Interviewer: The binder covers a strand of an HNH Cas9-type domain-containing protein from Bacillota, along with neighbouring loops and helices.

The target: MNIPNSEKIYIYERENKRCFYCGKNLKYRQITLDHYIPKSKGGTKEVFNLVLSCRKCNKLKGNRIPRDYEKRIISLFQQAFGDGMIKSEKLIIPREDLEEQILYIDRIEYIEPNFVFQSKYMRFYIKNNTIERIILLGRKYED

The starting 64-residue minibinder: MEKEPEFELKVKPDGSLYVEFRSRSGKVIEARIKSFREMLALFYLFISGIISEEEMIKILKELQ

The predicted pose of the binder on its target:
Amino acid sequence: MNIPNSEKIYIYERENKRCFYCGKNLKYRQITLDHYIPKSKGGTKEVFNLVLSCRKCNKLKGNRIPRDYEKRIISLFQQAFGDGMIKSEKLIIPREDLEEQILYIDRIEYIEPNFVFQSKYMRFYIKNNTIERIILLGRKYED
Amino acid sequence: MEKEPEFELKVKPDGSLYVEFRSRSGKVIEARIKSFREMLALFYLFISGIISEEEMIKILKELQ
């Protein structure tokens, strides 16, 4: 499936028109969208897992998972939510209430079949740039 | 520990909000709630130890 143009433009502008890896300026026609966690490793095509890349850096990265992937993807998810690129309307939650909880995300619990972000007590299940499920973990005495 | 209790927010086709509580034993109870904040309030009372799992089940049954 293709990436919608609105998402492609979002990523291009998010990266200030520069390759995510080397900083080279890219014209819109020259861009490649790279899966930060590769598709072969379960990475989905959500905006927070796609980065702007030149062809050279895309080739050099291959199918490797970057060492800093967890912090980087969490940051991109939080940014995408704040930028209005992550939908949550199926849950009928005021955006303000949800944004407050998203700030506490500190790990990626699962990548396959879809990304699951987690804070201390809350899991966010993501599909197609949408928060599909929220589960609160009822641990009383664990950190 | 076999399972941790869980709360899941669900929305019915008519737009109404429900919480699904899953107990440690795997029992499931679903109750209507007014808002996400109401579910959070119940959740925080539960994880703080103020209300027990048995009390939570009783509260949710009264909301059905």
């Amino acid at each position: 499936m293709n990436i919608p143009n609105s998402e492609k433009i979002y990523i291009y502008e998010r990266e200030n028109k520069r390759c995510f890896y080397c900083g080279k300026n890219l014209k819109y026609r020259q861009i490649t969208l790279d899966h930060y966690i590769p598709k072969s490793k379960g990475g989905t095509k959500e905006v927070f897992n796609l980065v702007l890349s030149c062809r050279k850096c895309n080739k050099l990265k291959g199918n490797r998972i970057p060492r800093d992937y967890e912090k980087r993807i969490i940051s991109l998810f939080q940014q995408a939510f704040g930028d209005g690129m992550i939908k949550s309307e199926k849950l009928i939650i005021p955006r303000e209430d949800l944004e407050e909880q998203i700030l506490y995300i500190d790990r990626i619990e699962y990548i396959e079949p879809n990304f699951v972000f987690q804070s201390k007590y809350m899991r966010f299940y993501i599909k197609n740039n949408t928060i599909e499920r929220i589960i609160l973990l009822g641990r009383k005495y664990e950190d | 520990m076999e399972k941790e209790p869980e709360f899941e927010l669900k929305v019915k086709p008519d737009g109404s909000l429900y919480v699904e509580f899953r107990s440690r034993s795997g029992k499931v109870i679903e109750a209507r709630i007014k808002s996400f904040r109401e579910m959070l309030a119940l959740f925080y009372l539960f994880i703080s130890g103020i209300i027990s799992e048995e009390e939570m089940i009783k509260i949710l049954k009264e909301l059905q």

How do they meet?

Designer: The binder's first strand pairs with the target strand around Leu136, while its first helix lies across target Ile93, Asp97 and Tyr121. All structures and binding outcomes here are computed, not measured.

Interviewer: What does the binder variant Arg37Leu+Leu40Gly do?

Designer: Arg37 forms salt bridges with target Asp97 and Glu100; Leu40, on the same helix, only grazes the target. Predicted affinity holds steady. Neither replacement keeps a stable contact, so those bridges seem dispensable.

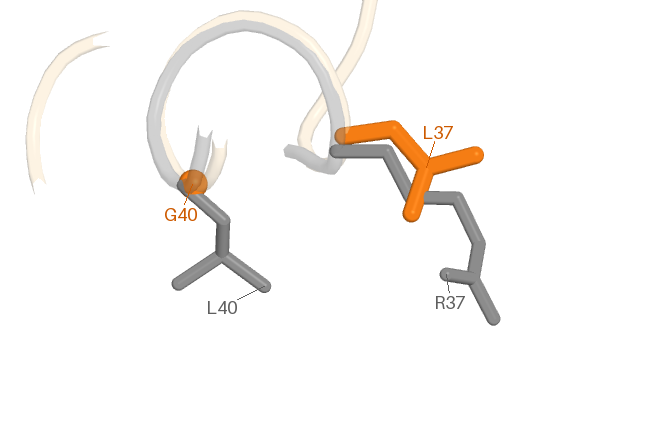
Arg37Leu+Leu40Gly, with old side chains gray and new ones orange; target residues, blue in close-ups, are too distant to appear here. These views use one predicted model apiece and draw its polar contacts as dashes; only those that persist from model to model count as bonds in the text.

Interviewer: And Glu8Asp+Leu17Tyr?

Designer: Glu8, on the first strand, bridges to target Arg133 and rests against Ile135; Leu17, on the second, brushes target Leu91 and Ile92. Computed binding is about the same. The shorter Asp8 keeps the bridge but loses the packing, while Tyr17 reaches target Ile93, possibly an even trade.

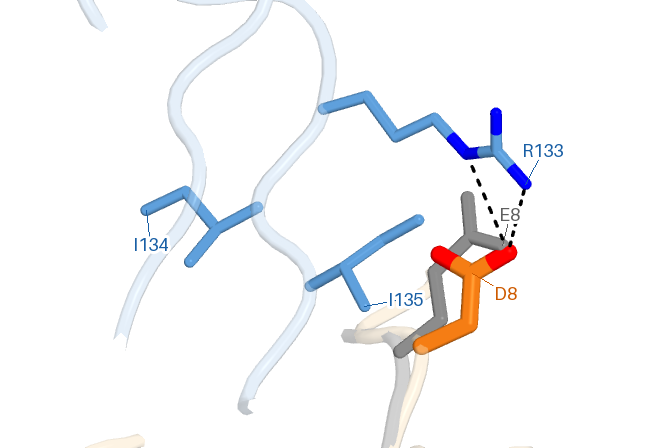
Glu8Asp beside target Arg133, Ile134 and Ile135.

Interviewer: What about Glu53Lys?

Designer: Glu53, in the second helix, has no lasting target contact. The modelled interface does no better or worse. Lys53 makes none either, which probably explains the indifference to charge.

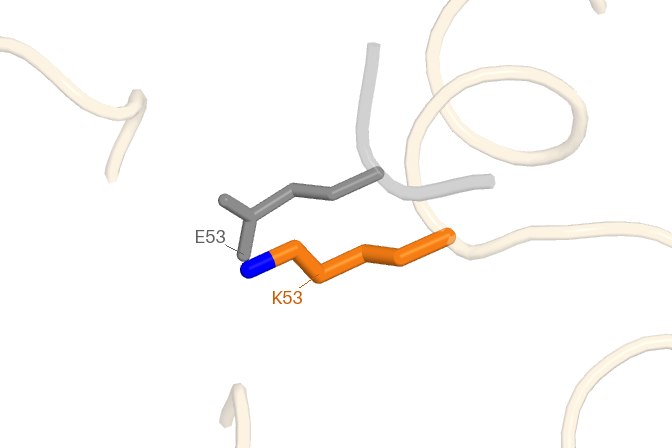
Glu53Lys, with no target residue near enough to draw.

Interviewer: How does Glu6Gln+Phe7His fare?

Designer: Glu6 lies against target Ile135, and Phe7 pairs its backbone with target Leu136. Predicted affinity hardly moves. Both contacts survive, and Gln6 adds a hydrogen bond to target Arg123, though binder Glu4 loses its bridge to Arg139. Preserved strand pairing may account for the tolerance.

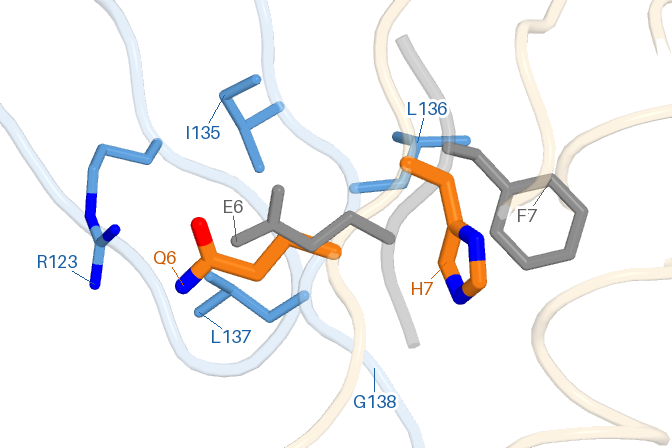
Glu6Gln+Phe7His near target Arg123, Ile135 and Leu136.

Interviewer: And Tyr44Gln?

Designer: Tyr44, in the first helix, just skims target Gln101. Computed binding stays level. Gln44 has no steady partner, suggesting the ring contributes little here.

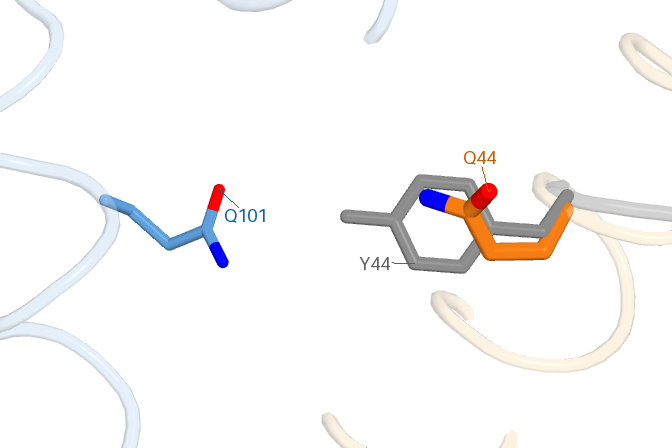
Tyr44Gln near target Gln101.

Interviewer: What happens with Arg37Tyr?

Designer: This replaces the arginine bridging target Asp97 and Glu100. Predicted affinity is essentially unchanged. Tyr37 leans on Asp97 without salt bridges, again suggesting that the charge is optional.

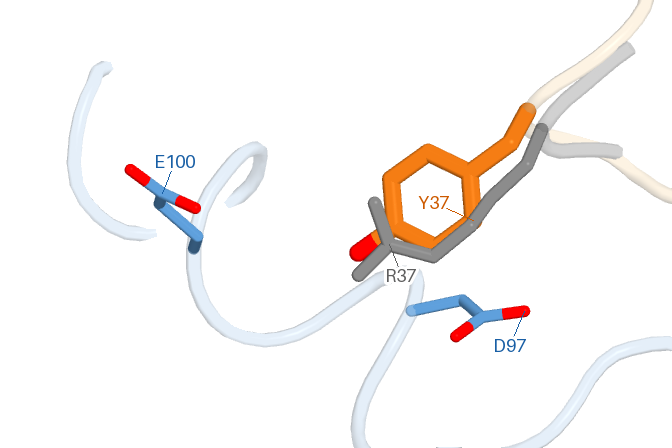
Arg37Tyr beside target Asp97 and Glu100.

Interviewer: And Phe43Met+Ile47Val?

Designer: On the first helix, Phe43 covers target Tyr121, Leu136 and Leu137, while Ile47 meets Tyr121 and Gly138. The modelled interface deteriorates. No reliable pose emerges; losing a ring and shortening its neighbour may leave this patch underfilled, but their effects cannot be separated.

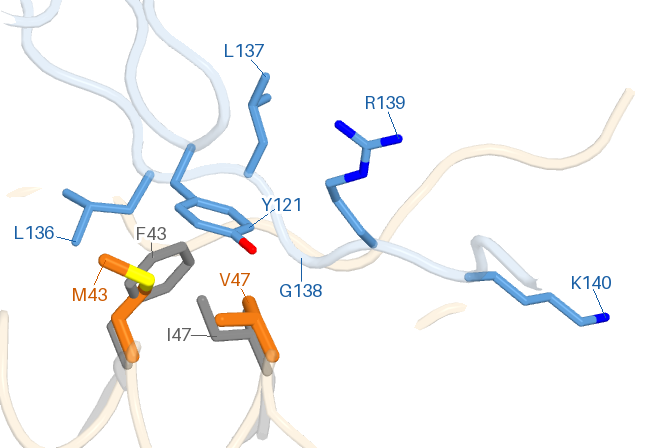
Phe43Met+Ile47Val near target Tyr121, Leu136, Leu137 and Gly138.

Interviewer: What of Glu8Arg+Ile47Lys?

Designer: Glu8 pairs with target Arg133, and Ile47 sits against target Tyr121 and Gly138. Predicted affinity falls sharply. The binder's placement becomes uncertain. Arg8 could repel Arg133, and Lys47 could bring charge into a nonpolar contact; either might be responsible.

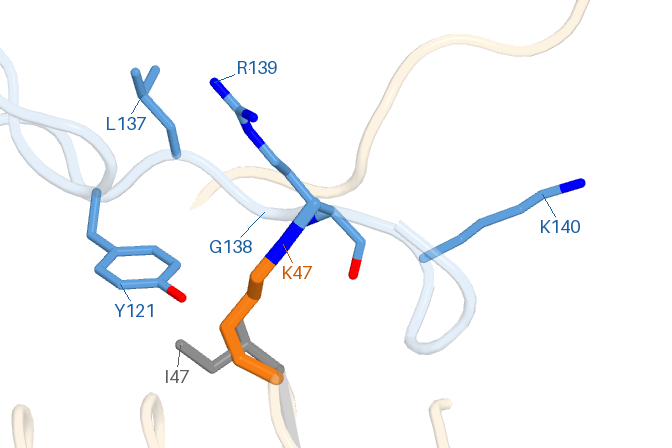
Ile47Lys near target Tyr121, Gly138 and Arg139.

Interviewer: How about Glu8Trp+Phe36Leu?

Designer: Besides Glu8's bridge to target Arg133, this alters helix residue Phe36, nestled among target Ile93, Asp97, Gln101 and Met122. Computed binding goes down steeply. With no trustworthy pose, I can only suspect the missing acid, tryptophan's bulk or leucine's poorer filling of that site.

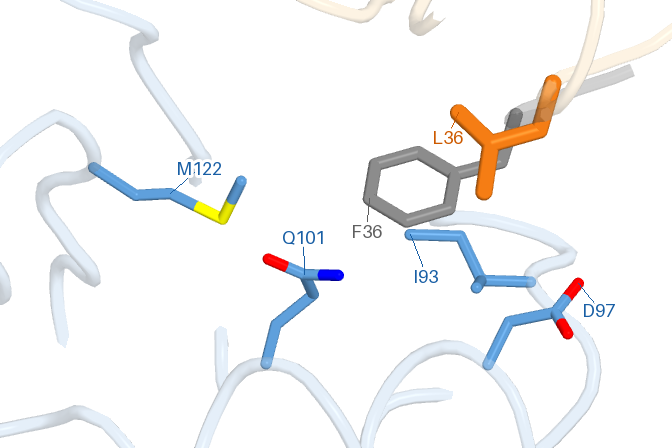
Phe36Leu, laid onto the incumbent's pose, with target Ile93, Asp97, Gln101 and Met122.

Interviewer: And Pro5Tyr?

Designer: Pro5, in the first strand, makes a backbone hydrogen bond with target Gly138. Predicted affinity rises, and this variant becomes the incumbent. Tyr5 keeps that bond, lies against target Lys140 and hydrogen-bonds to Glu142. Binder Met1 and Lys3 also pair their backbones with target Glu142 and Lys140. Proline lacks an amide hydrogen and restricts the backbone, so its removal and the ring's contacts may both help extend the pairing.

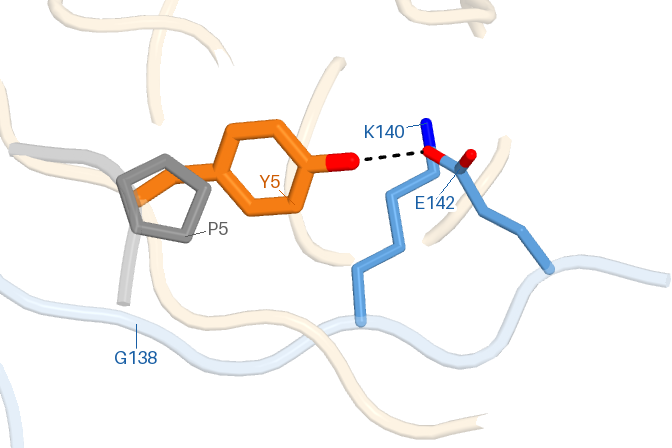
Pro5Tyr with target Gly138, Lys140 and Glu142.

Interviewer: What does Glu4Leu+Met39Tyr do on that background?

Designer: Glu4 bridges to target Arg139, and Met39, in the first helix, touches target Leu136. Computed binding shows no real change, so neither is kept. Leu4 contacts target Leu137 and Gly138, and Tyr39 hydrogen-bonds to Leu136's backbone. Lost contacts, including binder Phe7's packing against Leu136, may offset these gains.

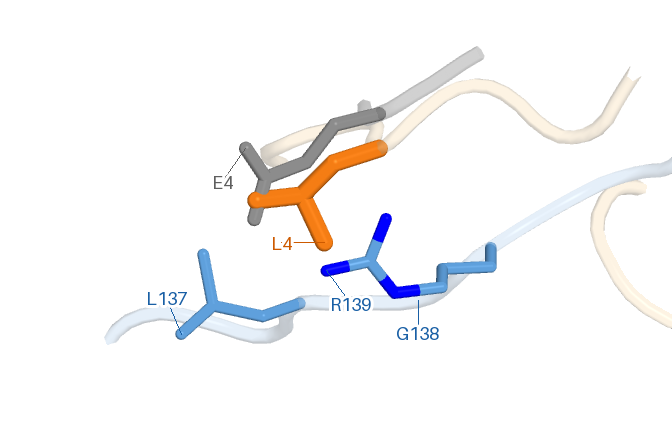
Glu4Leu beside target Leu137, Gly138 and Arg139.

Interviewer: And Glu4Leu+Ala31Gly?

Designer: Glu4 again starts paired with target Arg139; Ala31, in the third strand, has no regular target contact. The modelled interface improves, and both substitutions carry forward. Leu4 lies against target Leu137 and Arg139, plausibly a useful nonpolar fit, while Gly31 stays uninvolved. The contacts don't explain why this pair outdoes the previous one, so neither substitution gets sole credit.

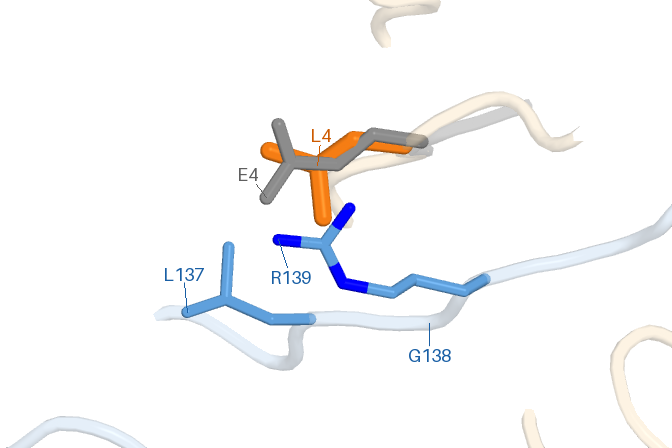
Glu4Leu with target Leu137, Gly138 and Arg139.

Interviewer: What about Phe43His?

Designer: In the incumbent, Phe43 spans target Tyr121, Leu136, Leu137 and Gly138. Predicted affinity is little changed, and phenylalanine stays. His43 still meets Tyr121 and Leu136 and hydrogen-bonds to Leu137's backbone, so a smaller, polar ring apparently suffices in this setting.

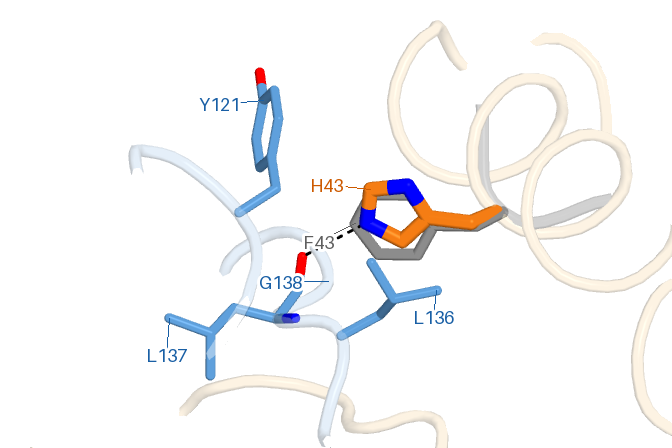
Phe43His against target Tyr121, Leu136 and Leu137.

Interviewer: And Glu6Lys+Leu9Lys?

Designer: Along the first strand, Glu6 touches target Ile135 and Leu137; Leu9 contacts target Leu91 and Ile93 and pairs its backbone with Ile134. Computed binding goes down. Lys6 keeps its packing but sits near the like-charged target Arg133. Lys9 retains Ile93 and hydrogen-bonds to Leu91's backbone, but loses the Ile134 pairing. Repulsion and charge on a greasy patch are both plausible causes.

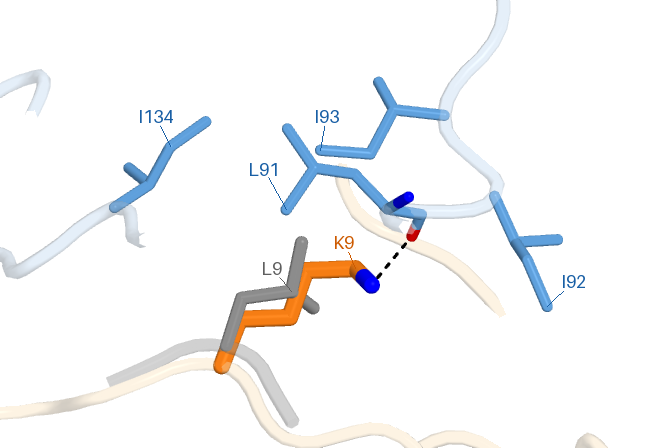
Leu9Lys among target Leu91, Ile92, Ile93 and Ile134.

Interviewer: How does Tyr5Ala+Met39Tyr fare?

Designer: Tyr5 engages target Gly138, Lys140 and Glu142, while Met39 touches target Leu136. Predicted affinity falls. Tyr39 hydrogen-bonds to the backbones of target Ile134 and Leu136, but Ala5 keeps only the Gly138 bond, and the pairing through binder Met1 and Lys3 disappears. Since Tyr39 was tolerated in an earlier pair, the missing Tyr5 ring is the likelier cause; merely avoiding proline seems insufficient.

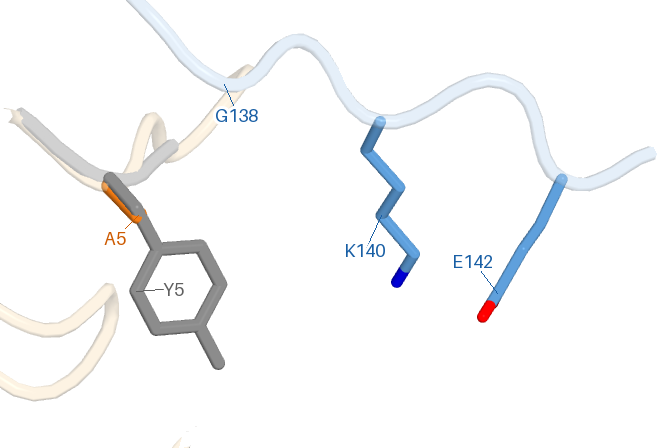
Tyr5Ala near target Gly138, Lys140 and Glu142.

Interviewer: And Met39Tyr+Ala41Glu?

Designer: Met39 rests on target Leu136; Ala41, in the same helix, has no persistent target contact. Computed binding goes up, giving a new incumbent. Tyr39 packs against target Ile134 and Leu136 and hydrogen-bonds to both backbones, while Glu41 finds no target partner. Tyrosine's ring and hydroxyl plausibly suit this nonpolar strand with accessible backbone, but no variant isolates its contribution.

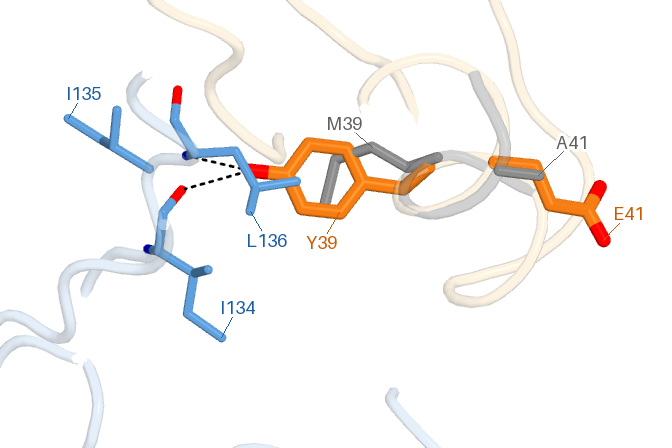
Met39Tyr+Ala41Glu with target Ile134, Ile135 and Leu136.

Interviewer: What happens with Phe7Leu+Phe43His?

Designer: Phe7 pairs with target Leu136's backbone, and Phe43 covers target Tyr121 and Leu136 through Gly138. The modelled interface deteriorates badly. No dependable pose remains. His43 alone was tolerated before Tyr39 arrived, so the trouble may be losing the ring at position 7, the combination or the changed background.

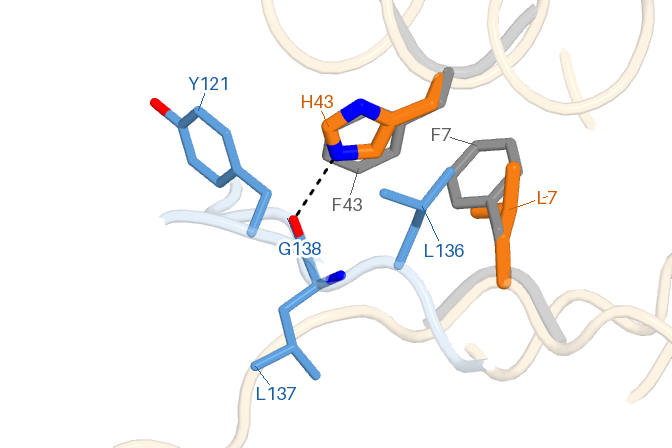
Phe7Leu+Phe43His near target Tyr121, Leu136, Leu137 and Gly138.

Interviewer: Which design comes out best?

Designer: The incumbent carrying Glu4Leu+Pro5Tyr+Ala31Gly+Met39Tyr+Ala41Glu. Its predicted affinity is far above the start's, and its interface is modelled with confidence.

Its sequence: MEKLYEFELKVKPDGSLYVEFRSRSGKVIEGRIKSFREYLELFYLFISGIISEEEMIKILKELQ

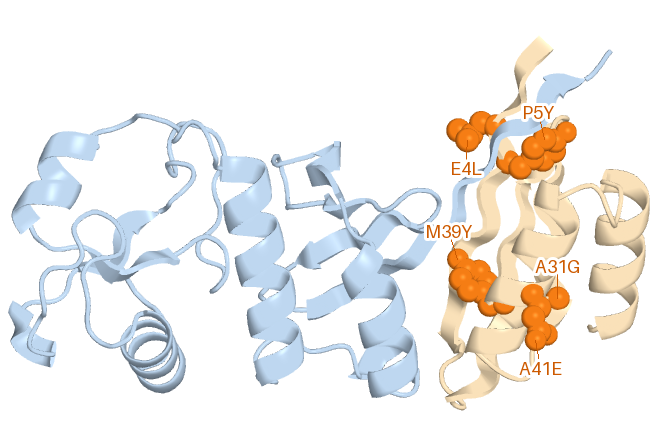
The final complex, with the target pale blue, the binder pale orange and side chains that differ from the start as orange spheres.

Interviewer: So what does this target want from a binder?

Designer: The predictions favor extended backbone pairing along target Ile134 to Glu142, with tyrosine at binder position 5 lying against target Lys140. They favor an acid at 8 facing target Arg133, and nonpolar residues at 9 and 11 against the target's Leu91 to Ile93 loop. The binder's helix does best with Phe36, Tyr39, a ring at 43 and Ile47 covering the adjoining surface. Leu4 and a ring at 7 also look suitable, though most of these preferences rest on paired substitutions.

Charge at binder positions 37 and 53 seems to matter little. The predictions argue against positive charge near target Arg133, lysine on the nonpolar patches, proline or alanine at binder position 5, and trading the interface's aromatic rings for aliphatic side chains.